Interviewer: The target is the bacterial coupling protein CheW: MSTTEAVRLGPAREGSPRDMPSRDMPSRDMPSRDMPSRDMEVFLTLTVGGQLCCVPVQRVRDVLLPQATTPIPLAPPEIAGSLNLRGRIVTAMDLRRRLRLPARPAGAPCPMAVVVEQGSELYALLVDGVGDVVPLTIGEAAPNPPTLEPVWRETSRGVFRGMAGEEGQLLILLDVDRLLAIG

The starting design is a 72-residue minibinder: PPPPPHPERLRARIELFKQLQEDMEWLRRRGLAELLRRVVPLLERLARDPQDEGVYEELERVHAEIQRARAQ

Here is the predicted structure of the unmutated complex.
């Protein structure tokens, strides 16, 4: 059937029904560039013991200049004491102790604090330095490397690489709830 | 490493981004791609250079425009 022969070529046509629209329906009406990654989030960077870390900006209530803490008798070792947030007393956690890092050198300046929210409570995380706000694509975070010490793996959600133009630098994304879960 | 921004400036940036994150979610739900197309490149520039003051000025202007749109 010579005529039928041609039948095959035609249309390869293809608007073919074969392709039922798979409903990967993301929001369908966007060019991908026009609807930027839904997992871009913004973080505050900080340093503890020389390690670059970050926390989600949505968990941050304030950043405090260095101030001394007032000891709290019988507090767990990770709790440095309390400090003053505009007249309100807030519990301060020493992230070096929480992350099992060496203590600050004797005579070192008081640490800065990042005040975070957990539910209705506020906690001050004592850090060695505070950086800046940085947007990151959370889907580009890598899983914690297996060589990461256990306390870091237990208190982080992953790592970013190549941050801020420094190759090989890891940026550890801290998990605020896990940091605060001492016991 | 460069000194950190002054705390008042850093607080303002934190608040801007907390609000902007909510604005972007609102824009996505409404399908308002034009304003999102203005925000995304600014965030990408800031990811490469977090101290780019020009980007912050542009972000503040776009945030104000989004807030006016939300107030309708």
């Amino acid at each position: 059937m010579s005529t039928t022969e041609a039948v095959r070529l035609g249309p390869a046509r293809e608007g073919s029904p074969r392709d039922m629209p798979s409903r990967d329906m993301p929001s369908r009406d966007m060019p991908s560039r026009d609807m930027p990654s839904r997992d871009m989030e913004v973080f505050l960077t900080l340093t503890v013991g020389g390690q670059l870390c970050c926390v989600p900006v949505q968990r941050v209530r304030d950043v405090l200049l260095p101030q001394a803490t007032t000891p709290i008798p019988l507090a767990p070792p990770e709790i440095a004491g309390s400090l003053n947030l505009r007249g309100r007393i807030v519990t301060a956690m020493d992230l070096r102790r929480r992350l099992r890092l060496p203590a600050r050198p004797a005579g070192a300046p008081c640490p800065m604090a990042v005040v975070v929210e957990q539910g209705s409570e506020l906690y001050a995380l004592l850090v060695d330095g505070v950086g800046d706000v940085v947007p990151l694509t959370i889907g580009e975070a890598a899983p914690n490397p297996p060589t990461l010490e256990p306390v870091w793996r237990e208190t982080s959600r992953g790592v970013f690489r190549g941050m801020a133009g420094e190759e090989g630098q890891l940026l550890i994304l801290l998990d605020v709830d896990r940091l605060l879960a001492i016991g | 490493p460069p000194p950190p921004p002054h705390p008042e400036r850093l607080r303002a940036r934190i608040e801007l981004f907390k609000q902007l994150q909510e604005d972007m979610e609102w824009l996505r739900r409404r399908g308002l791609a034009e304003l999102l197309r203005r925000v995304v490149p600014l965030l990408e520039r800031l990811a490469r250079d977090p101290q780019d003051e020009g980007v912050y000025e542009e972000l503040e202007r776009v945030h104000a425009e989004i807030q006016r749109a939300r107030a309708q």

How does it sit?

Designer: Its first helix lies across target V42, L44, V57 and V60 to L65, while its second reaches target M35, P36, M40 and P135. Every structure and binding effect here is computed, not measured. Each mutant is compared with the parent sequence, the best design so far.

Interviewer: Binder Y56 grazes target D132 and V133, and A69 has no lasting contact. Weaker or stronger with Y56W/A69V?

Designer: Neither, by prediction, so the parent sequence stays. The larger W56 packs against target V133, but binder L10 loses its packing, which may cancel the gain.

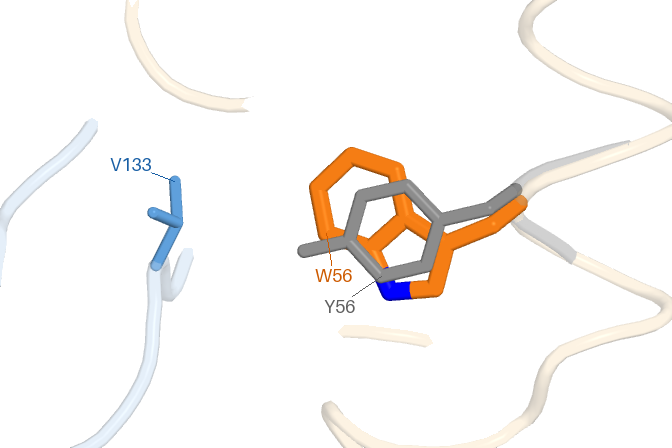
Y56W beside target V133, with the old side chain gray, the new one orange and target residues blue. Throughout, dashed lines are the polar contacts of just the one model drawn; some don't hold up in repeat predictions, and the text doesn't count them.

Interviewer: Binder R13 forms a salt bridge with target D132, and F17 rests on target V42 and V133. K18 lies against target V57 and Q58, hydrogen bonding to Q58 and the V60 backbone. What is expected of R13G/F17V/K18F?

Designer: Binding is likely much impaired. No reliable pose emerges, so the cause cannot be traced to one replacement.

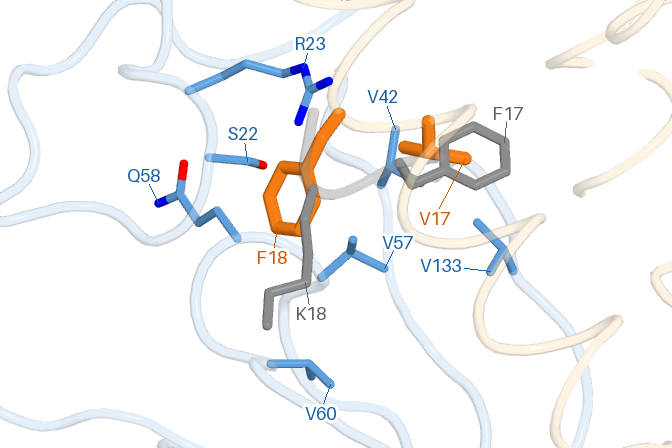
K18F and F17V near target V42, V57, Q58 and V133.

Interviewer: Does R13V/K18S, at that same salt bridge and hydrogen-bonding site, make a weaker binder?

Designer: Yes, far weaker in the prediction. V13 meets target V133, but S18 hardly reaches target V57 and Q58, and the shifted pose brings binder R11 near the like-charged target R86. Serine may be too short here.

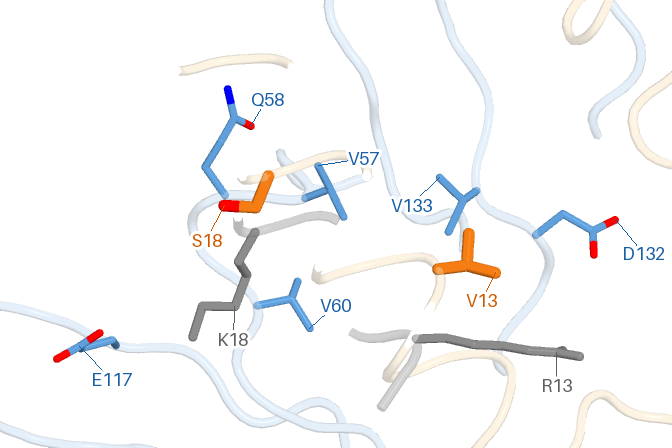
K18S and R13V near target V57, Q58, D132 and V133.

Interviewer: Would R13S/K18F, replacing the same two charged residues, outcompete the parent sequence?

Designer: No, plausibly it would lose badly, and no dependable pose is found. Keeping F17 is evidently not enough, but the roles of positions 13 and 18 remain entangled.

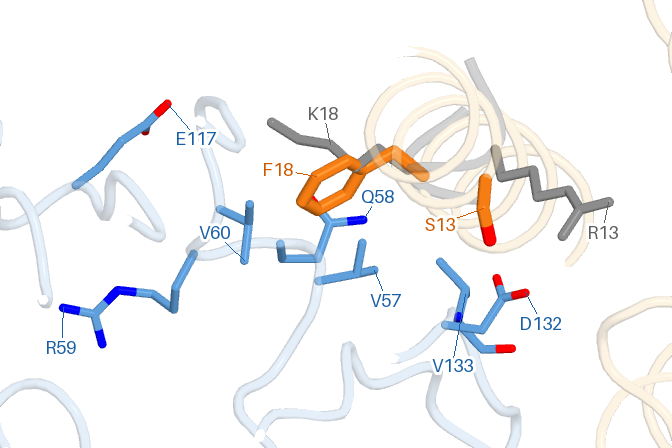
K18F and R13S on the earlier design's pose, near target V57, Q58 and D132.

Interviewer: Binder R38 has no stable contact, V40 touches target P36, and Q51 skims target D132. Evaluate R38Q/V40E/Q51R.

Designer: A better binder, as modelled, and the new parent sequence. Q38 stays free and E40 still touches target P36. As the pose shifts, R51 takes over the salt bridge to target D132 from R13, while binder A47 and P50 gain packing along target D132 to P135. Pairing that acid from the loop probably helps secure this edge.

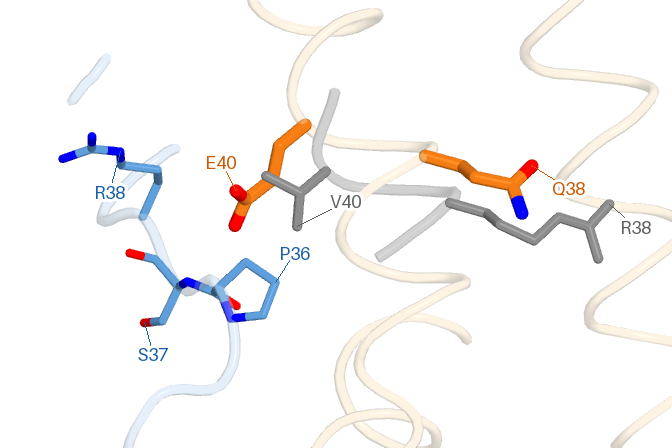
V40E and R38Q beside target P36, S37 and R38.

Interviewer: Binder R11 pairs with target D62 and hydrogen bonds to the V63 backbone, but sits near target R86. F17 covers target V42 and V133, and E40 touches target P36. Is R11L/F17G/E40G worth it?

Designer: Probably, yes. A gain is predicted, and all three carry forward. L11 packs against target D62, both glycines make only glancing contact, and binder R13, I14 and Q21 gain packing. Removing charge repulsion and bulk may let the helix settle closer.

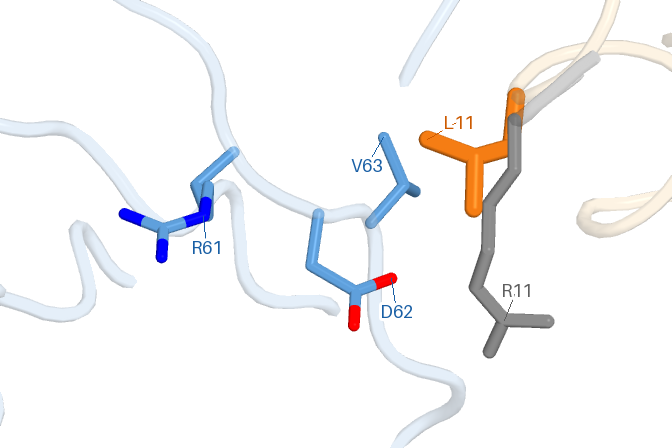
R11L beside target R61, D62 and V63.

Interviewer: Binder P5 brushes target G131 and D132, G17 brushes target V42 and V57, and K18 retains its original contacts. Weaker or stronger with P5I/G17A/K18L?

Designer: Neither, computationally, so none is kept. I5 stays marginal and A17 reaches target V42. L18 loses the hydrogen bonds but still packs against target V57 and Q58, while binder Q21 gains a bond to Q58. Lysine therefore seems replaceable in this setting.

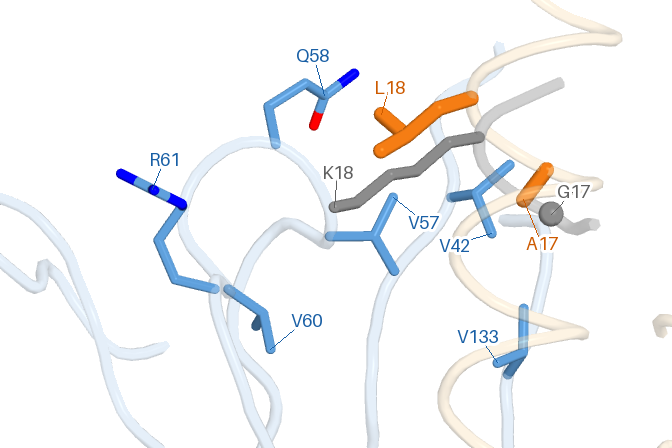
K18L and G17A near target V42, V57, Q58 and V60.

Interviewer: Binder R28 lies against target M35 and R38, L46 against target P135, and P50 against target D132 and V134. What is the forecast for R28E/L46A/P50Y?

Designer: Likely a severe loss of binding. E28 makes little contact, A46 still touches target P135, and Y50 extends to target A164. Binder R51 yields its salt bridge to R13, perhaps because the bulky tyrosine displaces the loop.

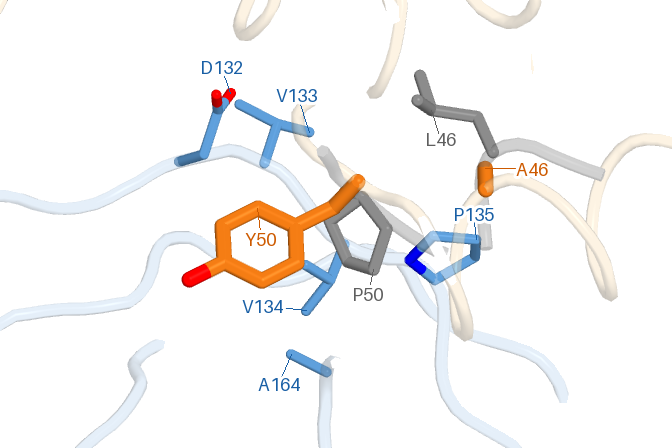
P50Y and L46A near target D132, V134, P135 and A164.

Interviewer: Binder E44 just reaches target M40, and R51 pairs with target D132. Does E44L/R51S weaken binding?

Designer: Yes, it is predicted to be far weaker. L44 packs against target M40, but the short, neutral S51 loses contact. The missing salt bridge probably outweighs the added hydrophobic packing.

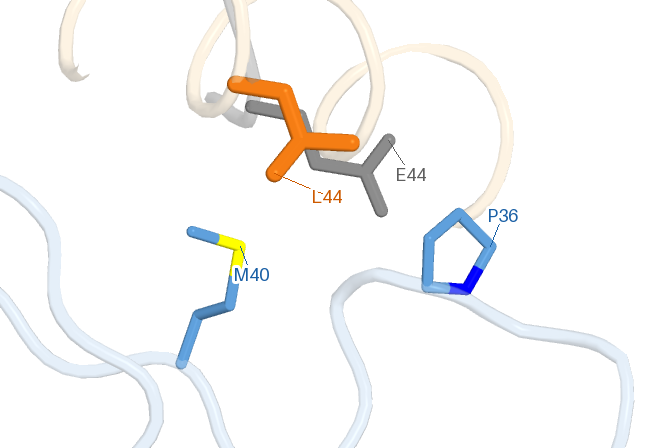
E44L beside target P36 and M40.

Interviewer: Binder L11 rests on target D62, and R51 pairs with target D132. Would restoring the starting residues, L11R/R51Q, outcompete the parent sequence?

Designer: No, plausibly it would lose. R11 regains its bonds to target D62 and V63, along with its closeness to target R86, and Q51 only grazes target D132. One salt bridge seems a poor trade for the other.

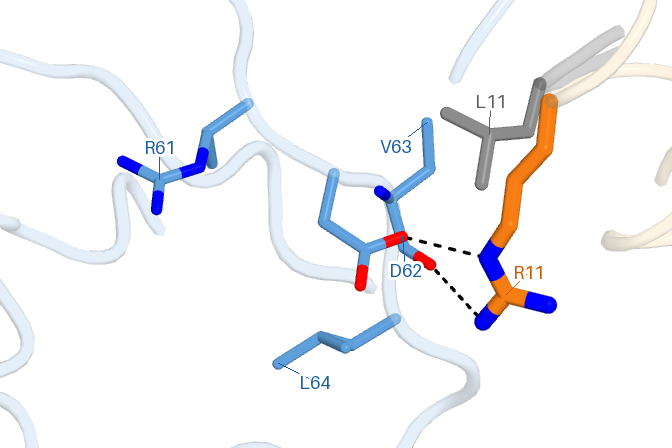
L11R beside target R61, D62, V63 and L64.

Interviewer: Binder I14 nestles among target L44, V57 and V60, and K18 grips target V57, Q58 and V60. Evaluate I14Y/K18I.

Designer: A much worse binder, by prediction, with no trustworthy pose. Tyrosine may be too large for that hydrophobic patch, although the branched isoleucine at 18 could also contribute.

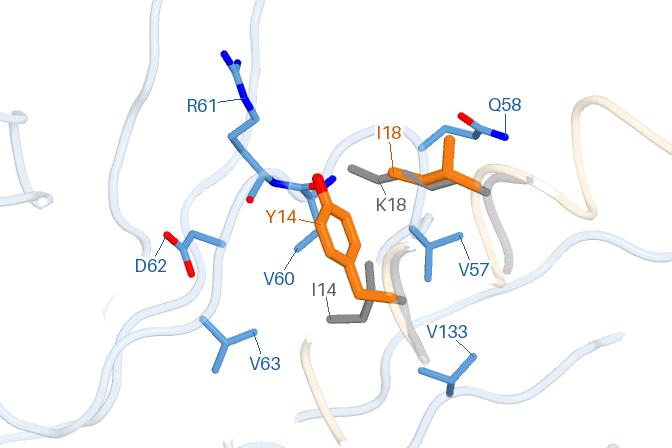
I14Y and K18I on the earlier design's pose, near target V57, Q58 and V60.

Interviewer: Binder M24 touches target S37, and R51 holds target D132. Is M24E/R51M worth it?

Designer: Probably not. Binding is predicted to fall sharply, and the pose is uncertain. Methionine cannot form the salt bridge, which fits the other losses on replacing R51, but E24 may share the blame.

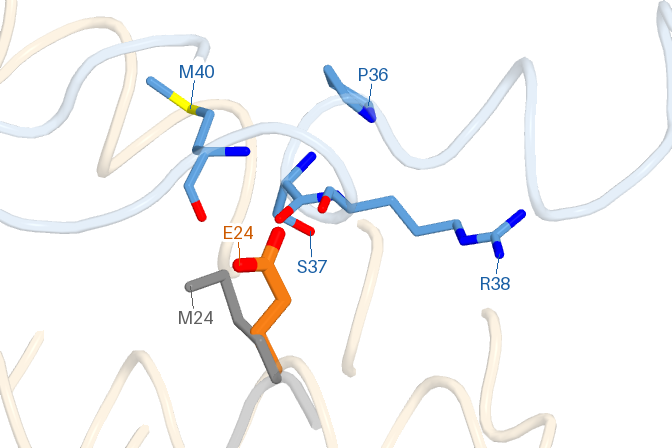
M24E on the earlier design's pose, near target P36, S37, R38 and M40.

Interviewer: Binder E22 skims target Q58, and L43 packs against target M40 and P135. Weaker or stronger with E22K/L43Q?

Designer: Much weaker, as computed. K22 has no lasting contact and Q43 keeps both neighbours, so the contacts explain little. A polar amide may be costly between these nonpolar side chains.

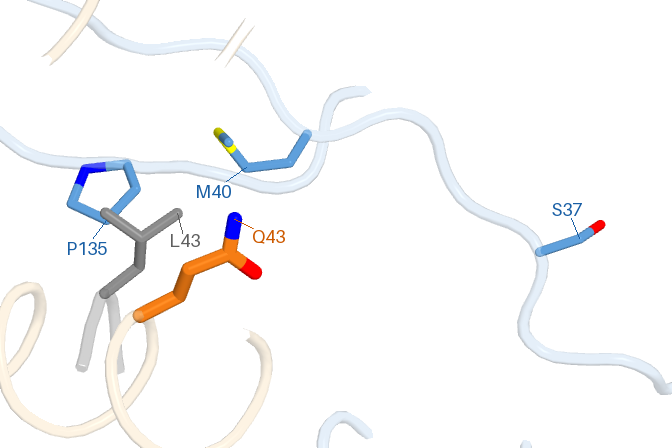
L43Q near target S37, M40 and P135.

Interviewer: Binder R28 meets target M35 and R38, L43 meets target M40 and P135, and L46 also meets P135. What is expected of R28Y/L43V/L46A?

Designer: Binding is likely comparable, so the parent sequence stands. Y28 touches target R38 and hydrogen bonds to the target P36 backbone, while V43 and A46 keep their partners. Smaller nonpolar residues seem acceptable here, making L46A a less likely cause of the earlier loss.

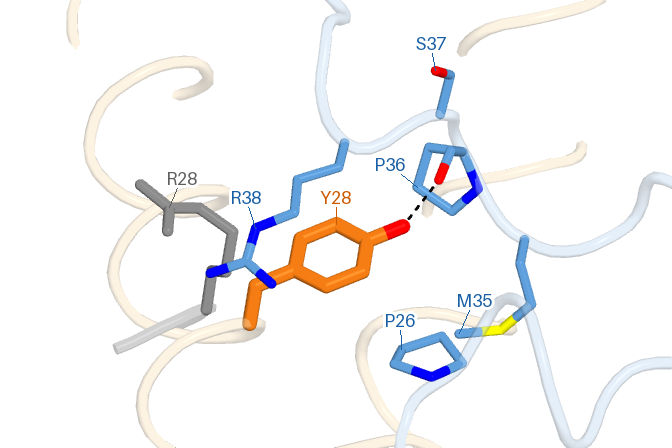
R28Y near target M35, P36, S37 and R38.

Interviewer: Binder L10 packs against target L44, V63 and V130, A47 against target P135, and P50 against target D132 and V134. Does L10V/A47P/P50N weaken binding?

Designer: Yes, greatly, the prediction says. P47 touches target V134 and P135, and N50 hydrogen bonds to target D132, but V10 scarcely reaches its neighbours. The shorter side chain may leave a gap, and proline may distort the second helix.

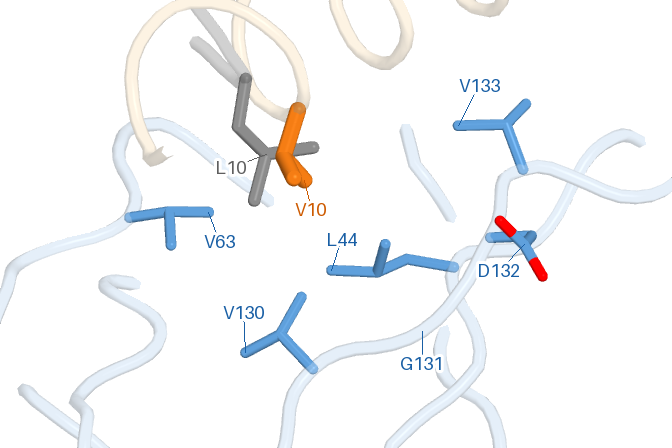
L10V near target L44, V63 and V130.

Interviewer: With binder R28 on target M35 and R38, and L43 on target M40 and P135, would R28K/L43A outcompete the parent sequence?

Designer: Plausibly not; they look evenly matched, so neither replacement is kept. K28 hydrogen bonds to the backbone of target S37 and R38. A43 makes little contact, but binder M24 now packs against target M40, perhaps compensating.

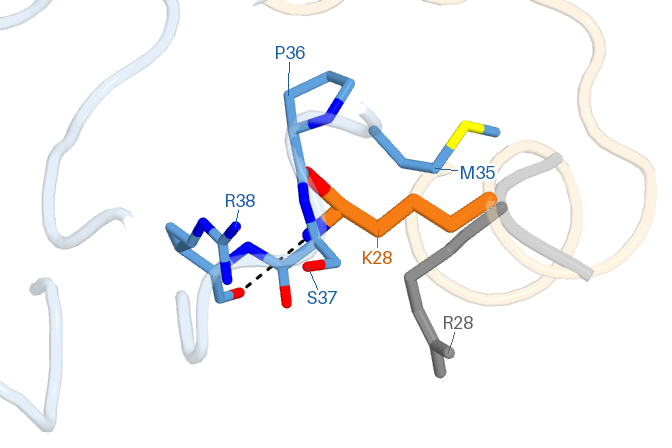
R28K near target M35, P36, S37 and R38.

Interviewer: Binder Q21 touches target E41 and hydrogen bonds to the target V42 backbone, while G40 brushes target S37. Evaluate Q21N/G40E.

Designer: A better binder, as predicted, and the new parent sequence. N21 keeps those contacts, packs against target V42 and Q58, and hydrogen bonds to Q58. E40 has no stable contact, and binder R28 gains a salt bridge to target D39. The shorter amide may suit the gap between V42 and Q58, though its effect is not isolated.

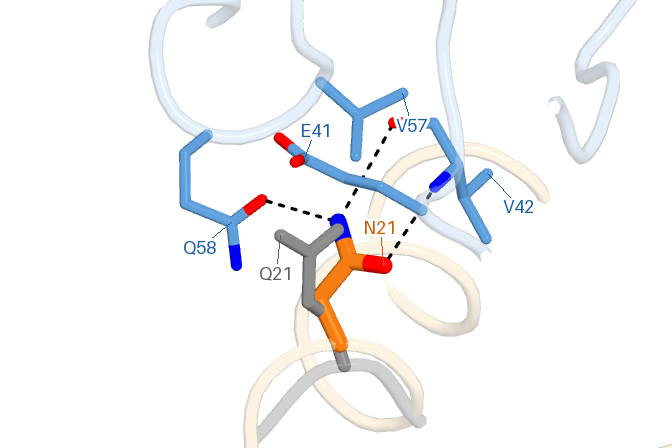
Q21N near target E41, V42, V57 and Q58.

Interviewer: Binder P7 rests on target L65, and Y56 grazes target V133. Is P7I/Y56W worth it?

Designer: Probably, yes. A gain is predicted and both are kept. I7 packs against target L65, now joined by binder P4, and W56 against target V133. Larger hydrophobic side chains may cover both spots better. Y56W brought no gain alongside A69V, so either I7 or the changed background seems to matter.

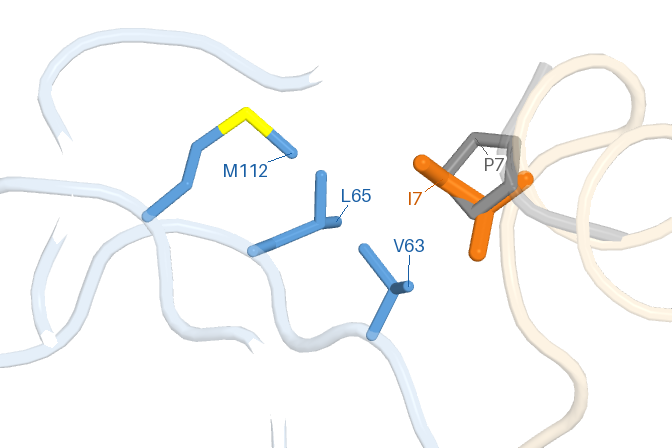
P7I near target V63, L65 and M112.

Interviewer: Which design comes out best?

Designer: That last mutant, predicted to bind far better than the start, with a confidently modelled interface. It carries P7I/R11L/F17G/Q21N/R38Q/V40E/Q51R/Y56W: PPPPPHIERLLARIELGKQLNEDMEWLRRRGLAELLRQVEPLLERLARDPRDEGVWEELERVHAEIQRARAQ

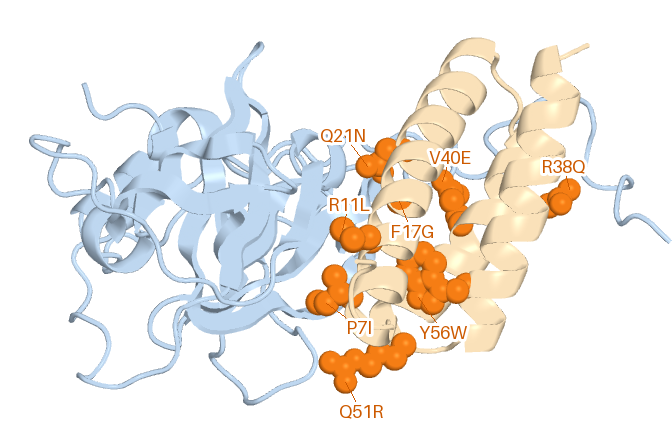
The final complex, with the target pale blue, the binder pale orange and side chains that differ from the start as orange spheres.

Interviewer: What does this target want from a binder?

Designer: The predictions favor aliphatic residues along the first helix: I7 on target L65, L10 and L11 by target V63, and I14 among target L44, V57 and V60. They favor a small residue at 17, lysine or possibly leucine at 18, and asparagine at 21 linking target V42 and Q58. Across the interface, they favor nonpolar residues at binder 43, 46, 47 and 50 along target V134 and P135, tryptophan at 56 on target V133, and especially arginine at 51 paired with target D132.

They argue against removing that arginine, aromatics at 14 or 18, glutamine at 43, proline at 47, and replacing P50. Since every mutant combines replacements, each preference remains an inference.